Interviewer: What surface of the target does this binder cover?

Designer: It covers a largely hydrophobic stretch of strands on phosphohexomutase from Staphylococcus simiae, along with nearby loops and a helix. The structures and every gain or loss in binding are computed, with no measurement to confirm them.

Interviewer: The target sequence is: MDIQLYLLKLLLQYNQKNPNVTPKEYNYQGQKFTEFVSNEFFTVYKLKVDGKFGYIKPNVYCLVSVIDGNGSVTIDNEKYNIEKGQHFILTNDDKTITFKGDIELIVSYA

The starting minibinder, 75 residues long, is: ESVLEEFLLKNGKFPPGFLLFLGASSKSPVKILSKKGIFKISYEEIVEVLKKSKNPEEFNEKLDEVIEKIIKENQ

The predicted pose of the binder on its target:
């Protein structure tokens, strides 16, 4: 069982008790973003990378879960291969991240 | 899984992204990908930071202290 997808379902059910919150979809630099929640406590969104994306992340620790596809993430000169089922933290002082591949990610932070 | 649901109910104001993360990592250390390499932080270390934090800002501050210590000790 993909426990990350299960917990994402629980998060979505929790937010549906708040009737003014709906997912927002948008495109940025050819990449699709789906924002599930962003409030004073936390933010959660899905990012669909198609090819290459220079991600400028918030100055906080970000949790990333790869829910589909495969590719790589490059942080400065360090390249890491990533694939479906992997979870990792990006540190608060790594601001510019490059994703490459055909990948779907869940990103969350406080 | 019922443990994770109970945890979410008790910490409903805390960042659920880290709660999702805690559930996924309960059996193994969590990878930290950085410009300095790969590091690991245990589920228990993250939960202790969460328990000691009153709000997201404090959580990020305390987590930073723990993670920077891990990075420094493993370079």
């Amino acid at each position: 069982m993909d426990i990350q997808l299960y917990l994402l379902k629980l998060l979505l059910q929790y937010n549906q008790k708040n009737p003014n919150v709906t997912p927002k979809e948008y495109n940025y630099q050819g990449q699709k973003f789906t924002e599930f929640v962003s409030n004073e406590f936390f933010t959660v969104y899905k990012l669909k990378v198609d090819g290459k994306f220079g991600y400028i992340k918030p100055n906080v620790y970000c949790l990333v879960s790869v829910i589909d596809g495969n590719g790589s993430v490059t942080i400065d000169n360090e390249k890491y291969n990533i694939e479906k089922g992997q979870h990792f933290i990006l540190t608060n002082d790594d601001k510019t991240i490059t994703f490459k591949g055909d990948i779907e990610l869940i990103v969350s932070y406080a | 899984e019922s443990v994770l649901e109970e945890f979410l109910l008790k910490n409903g104001k805390f960042p659920p992204g880290f709660l999702l993360f805690l559930g996924a990592s309960s059996k193994s250390p969590v990878k930290i990908l950085s410009k300095k390499g790969i590091f690991k932080i245990s589920y228990e270390e993250i939960v202790e930071v969460l328990k000691k934090s009153k709000n997201p800002e404090e959580f990020n501050e305390k987590l930073d202290e723990v993670i920077e210590k891990i990075i420094k000790e493993n370079q």

Each candidate edits the incumbent, the best design so far. What does E5K/F14P do?

Designer: Predicted binding is about the same, so the starting design stays. Binder position 5 loses its hydrogen bond to target Y6, and position 14 its faint contact with target F42. The pose shifts, bringing binder F18 and L22 against target L63, which may compensate.

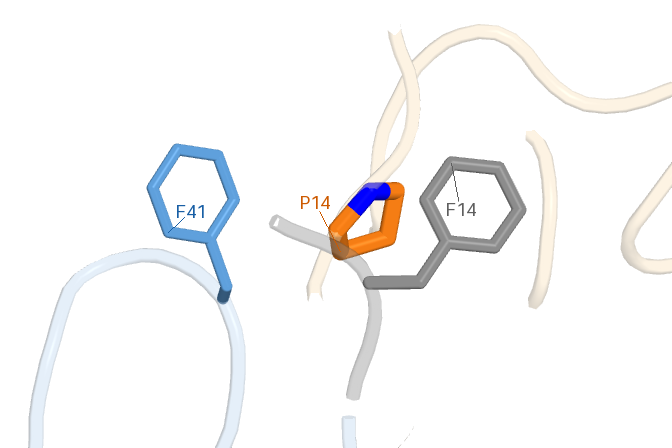
F14P is shown near target F41, with the old side chain gray, the new one orange and the target blue. These views use one predicted model apiece and draw its polar contacts as dashes; only those that persist from model to model count as bonds in the text.

Interviewer: And L4M/I32A?

Designer: This candidate is expected to be a much weaker binder. Methionine loses leucine's contact with target L7, and alanine scarcely reaches target I89. Reduced hydrophobic packing is a plausible cause, through either edit or both.

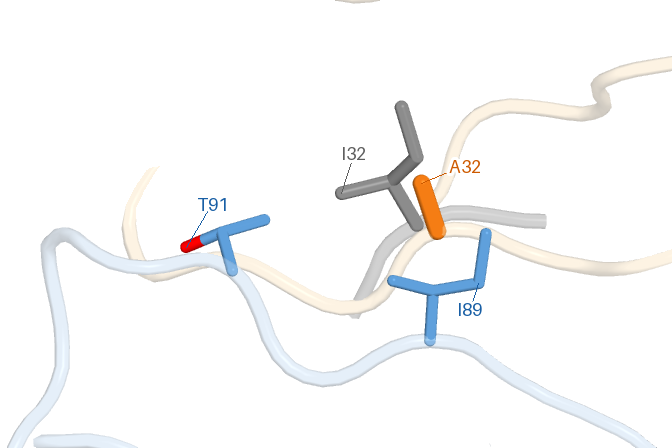
I32A is shown with target I89 and T91.

Interviewer: What about G37A alone?

Designer: A far weaker binder is expected. G37, in the binder's second strand, makes a backbone hydrogen bond to target Y80, whereas the alanine variant cannot be placed reliably. The site may need glycine's small size or backbone freedom.

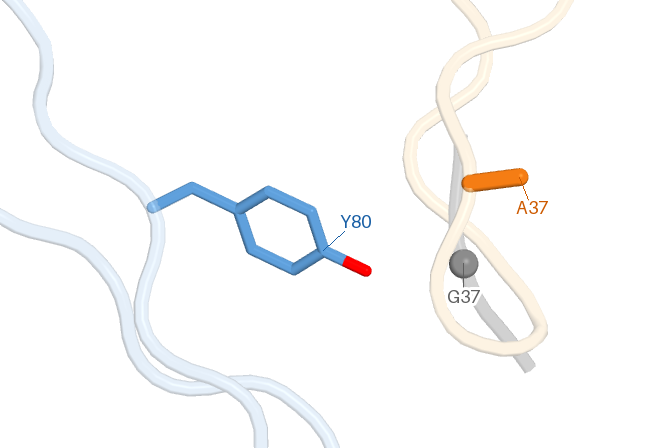
G37A appears beside target Y80.

Interviewer: How does P16Y/L33M fare?

Designer: Expected binding is essentially unchanged, and neither edit is kept. Binder position 16 still only grazes target F42. Methionine preserves the backbone bond to target I89 and packing against Y80 and F88, adding I82, while binder F21 and A24 lose contacts.

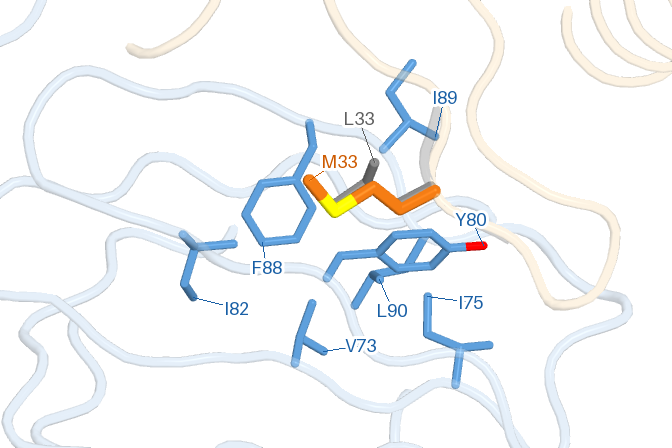
L33M is shown among target Y80, I82, F88 and I89.

Interviewer: What happens with A24L/G37D?

Designer: It is expected to bind much more weakly. Binder A24 originally rests against target H87, but this candidate has no dependable pose to compare. Replacing G37 could suffice, as alanine suggests, though leucine's part is unknown.

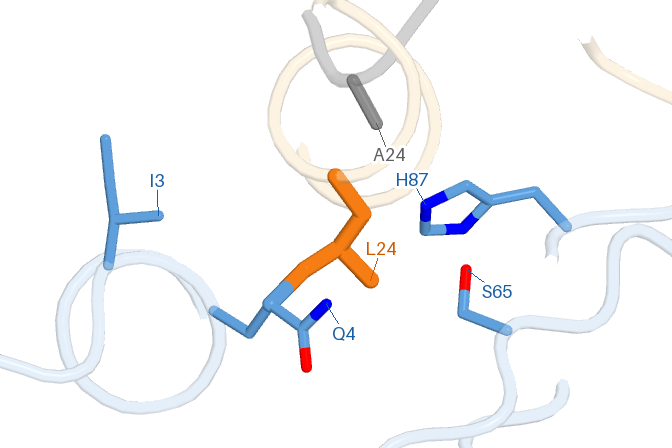
A24L appears with target Q4, S65 and H87.

Interviewer: And G12N/K13R/I32Q?

Designer: Again, the expectation is a much weaker binder. In the incumbent, K13 meets target F41 and I32 meets target I89. Polar glutamine may suit that hydrophobic neighbour poorly, but without a trustworthy pose the cause stays open.

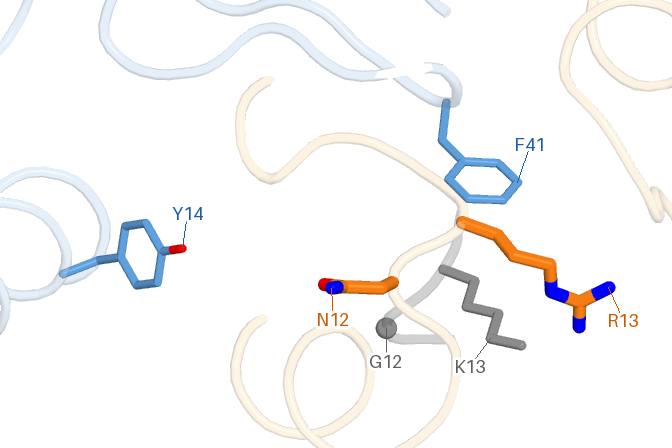
K13R and G12N are shown with target Y14 and F41.

Interviewer: What comes of G17F/E68K?

Designer: This is expected to be a stronger binder and becomes the incumbent. Binder loop position 17 now brushes target I106 and S108 instead of L63 and S108. Helix position 68 trades a faint contact with target Y61 for one with D93. Such light contacts don't explain the gain.

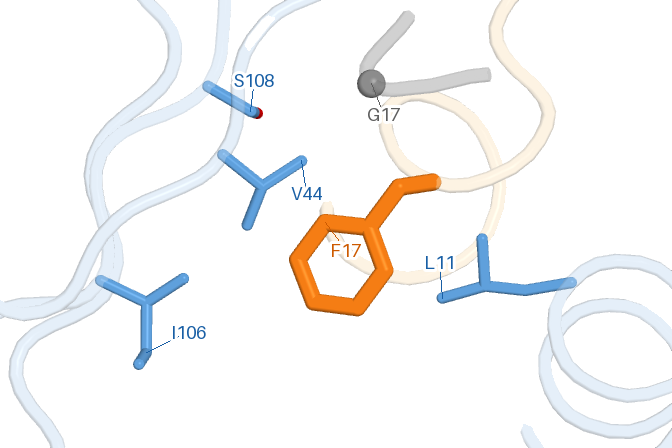
G17F is shown among target L11, V44, I106 and S108.

Interviewer: On that background, what about F18L/L19A/S26P?

Designer: Predicted binding holds level, so the incumbent stays. Binder position 18 loses its packing against target S108, position 19 remains peripheral, and 26 has no lasting contact either way. These loop positions seem tolerant in this pose.

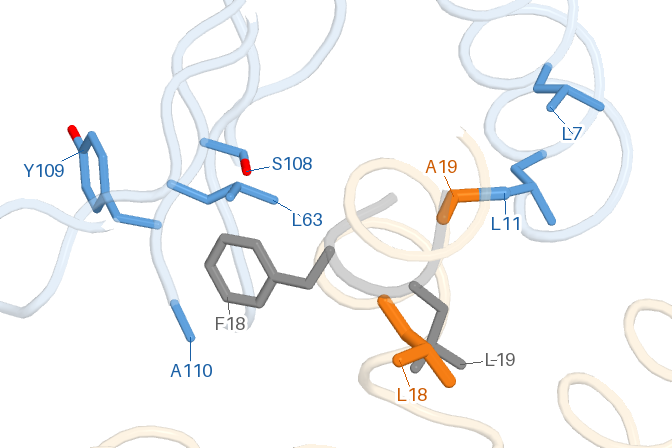
F18L and L19A appear with target L7, L11, L63 and S108.

Interviewer: And E5D/G12P/K35R?

Designer: It is expected to be neither stronger nor weaker, and is set aside. Arginine adds salt bridges to target D76 and D94, while binder positions 5 and 12 lose marginal contacts. Complementary charges bring no net benefit in this combination.

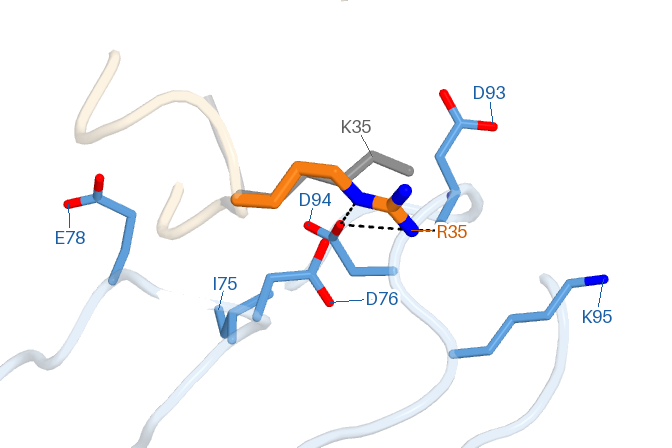
K35R is shown near target D76 and D94.

Interviewer: What does L20H do?

Designer: A stronger binder is expected, making this the incumbent. Leucine only grazes target L7. In a shifted pose, histidine lies against target L63, V64, S65 and I106 and hydrogen-bonds to S65 and S108, while its backbone bonds to Q4 and S65. Its ring probably suits this mixed surface by combining packing with polar bonding.

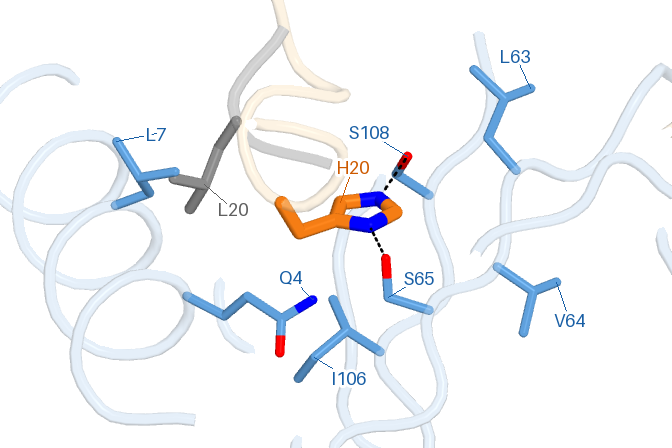
L20H appears among target Q4, L63, V64, S65, I106 and S108.

Interviewer: How about K31P?

Designer: That candidate is expected to be a weaker binder. K31, in the binder's first strand, pairs its backbone with target H87 and I89, but proline keeps only the I89 bond. Proline lacks an amide hydrogen, which likely explains the loss.

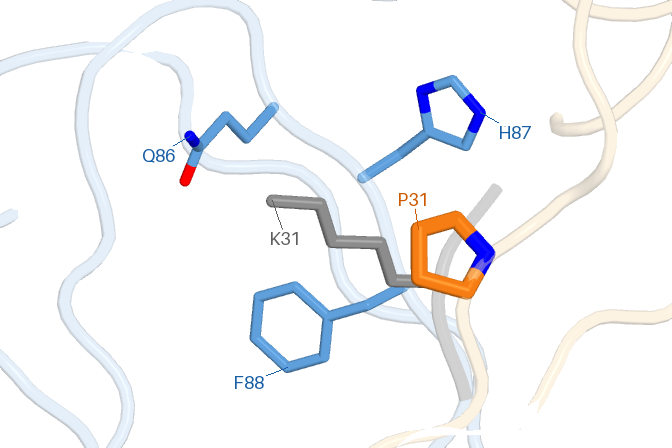
K31P is shown beside target Q86, H87 and F88.

Interviewer: And F18Q/L19I/S34P?

Designer: Binding is expected to be far weaker. Glutamine gives up phenylalanine's packing against target L63, and binder position 19 moves from target L7 to L11. Proline retains the backbone bond to target Y80. Binder F14 also leaves target F41 and A110, so lost aromatic packing may contribute.

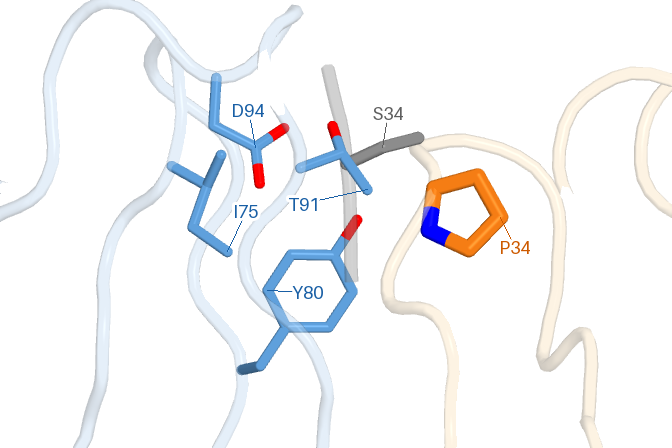
S34P appears with target I75, Y80, T91 and D94.

Interviewer: What follows from V30Q/N60V?

Designer: A much weaker binder is the prediction. Glutamine gains a hydrogen bond to target H87's backbone but loses packing against F88. Valine cannot reproduce asparagine's bonds to the backbone of target Y61 and A110. The pose shifts, and either polarity swap could be responsible.

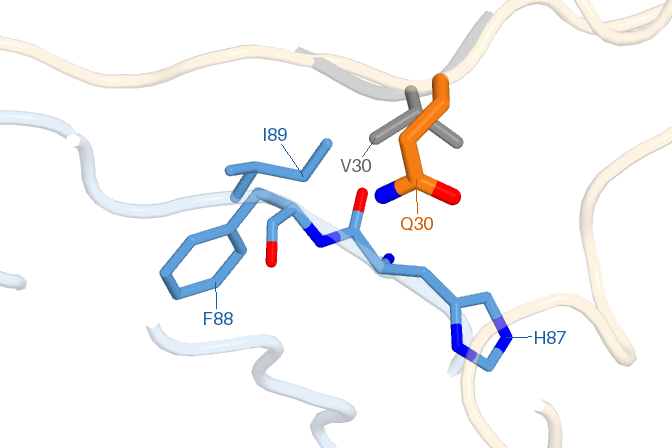
V30Q is shown with target H87, F88 and I89.

Interviewer: What about F14V/F17L/H20Y?

Designer: It is expected to bind more weakly. In the incumbent, F14 covers target F41 and A110, and F17 covers target F42, S108, Y109 and A110. Neither smaller replacement holds a contact. Tyrosine merely skims target L63, without histidine's hydrogen bonds. Each loss could matter.

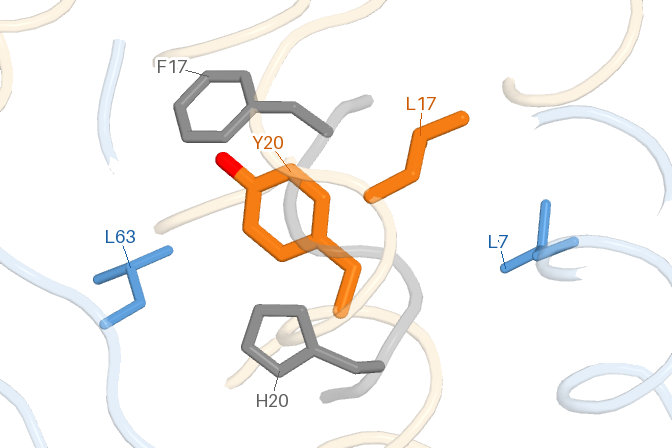
H20Y and F17L appear near target L7 and L63, with the old binder laid onto the new pose.

Interviewer: And K13M/S34E/D64P?

Designer: This one is expected to be a far weaker binder. The original residues contact target F41, Y80 and Y61, respectively, and no reliable pose emerges after editing. Proline may disrupt the binder's third helix, though its effect isn't isolated.

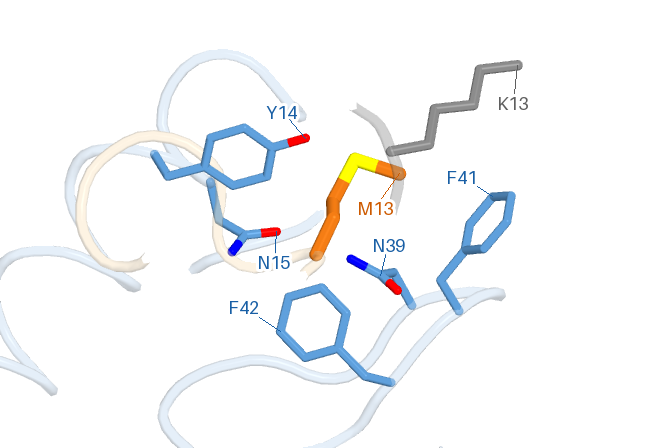
K13M is shown near target Y14, F41 and F42, with the variant laid onto the earlier pose.

Interviewer: How does K13E/I32M/L63I compare?

Designer: Much weaker binding is expected. Glutamate swaps contact with target F41 for a salt bridge to K17, and methionine settles against target I89 and T91. However, binder position 63 loses target Y61, and the pose shifts. The new contacts apparently cannot offset those lost.

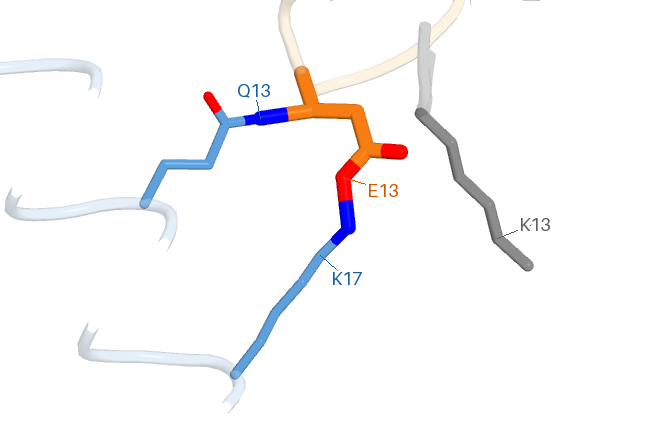
K13E appears with target Q13 and K17, the old binder overlaid on the new pose.

Interviewer: What does L19A/L22Q/S34T give?

Designer: It is expected to be a stronger binder and takes over as incumbent. Binder positions 19 and 22 both leave target L7, with alanine now against target Y6. Threonine keeps the backbone bond to target Y80, and its branched side chain may favor the strand. The contacts alone don't account for the improvement.

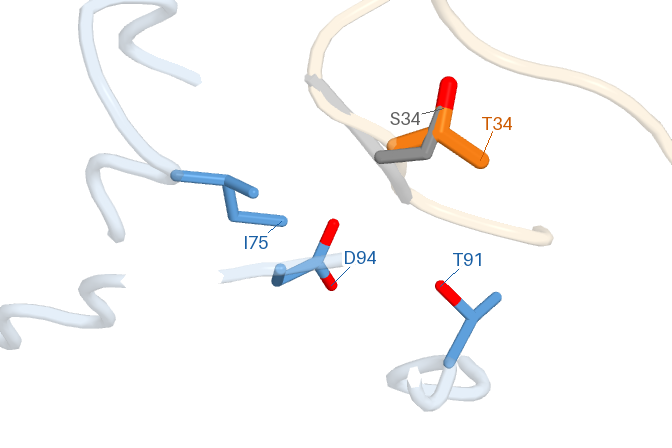
S34T is shown with target I75, T91 and D94.

Interviewer: And F17I/F18M/L63F?

Designer: The expectation is a much weaker binder. Isoleucine loses F17's broad packing, and methionine loses contact with target L63. The binder's new F63 reaches target Y61 and I89, but the pose shifts and binder H20 loses its packing and backbone bond with target S65. The loop's aromatic rings may help seat that histidine.

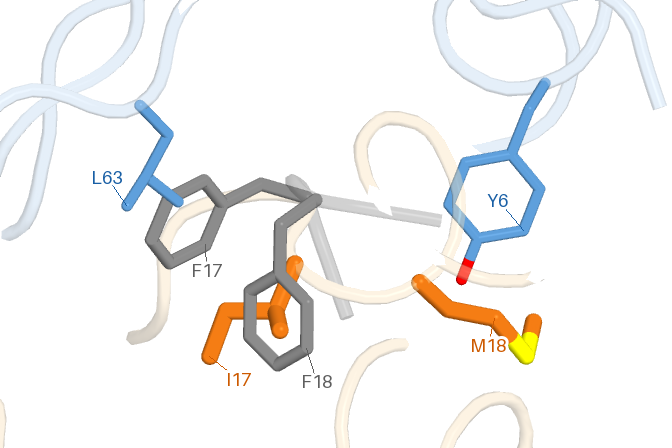
F17I and F18M appear near target Y6 and L63, the old binder overlaid on the new pose.

Interviewer: What about G12N alone?

Designer: It is expected to be a weaker binder. Asparagine brushes target Y14, where glycine has no stable contact, and binder V30 loses target F88. The reason is unclear, especially since proline here is tolerated in an earlier combination.

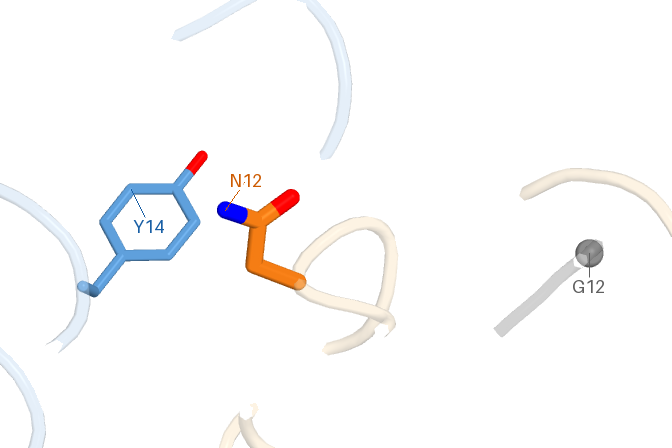
G12N is shown beside target Y14, with the old binder laid onto the new pose.

Interviewer: Which design comes out best overall?

Designer: The one carrying G17F/E68K, L20H and L19A/L22Q/S34T, which is expected to be a much stronger binder than the start and has a confidently modelled interface.

Its sequence is: ESVLEEFLLKNGKFPPFFAHFQGASSKSPVKILTKKGIFKISYEEIVEVLKKSKNPEEFNEKLDEVIKKIIKENQ

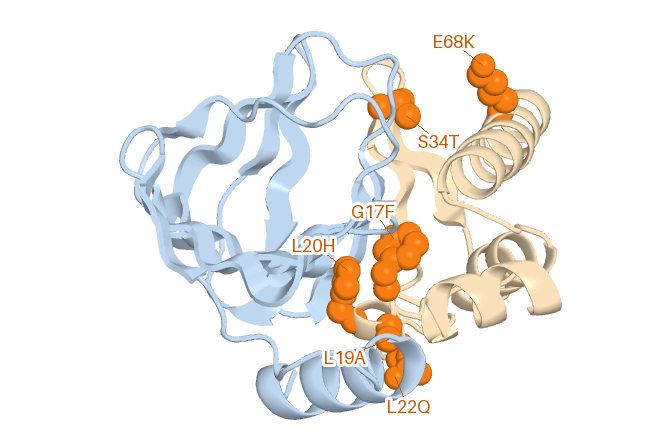
The final complex shows the target in pale blue and the binder in pale orange, with side chains that differ from the start as orange spheres.

Interviewer: So what does this target want from a binder?

Designer: The predictions favor an aromatic loop, a paired strand and a supporting helix. In the binder's loop, H20 has the clearest support, packing against target L63, V64 and I106 while bonding to S65 and S108. Binder phenylalanines 14, 17, 18 and 21 cover the surrounding surface, though their separate contributions are unresolved.

In the binder's strands, they favor hydrophobic residues at 30 and 33, backbone pairing from 31 and 33 to the target's H87 to I89 stretch, and glycine at 37 beside target Y80. On the binder's helix, polar N60 bonds to target A110, while hydrophobic L63 and I67 and hydrogen-bonding D64 meet target Y61.

The predictions argue against proline at binder position 31, asparagine at 12 and enlarging 37. Replacing binder I32 or F17 also looks risky, though that evidence comes only from combined edits. They favor preserving the existing packing and backbone bonds over adding salt bridges at the edges.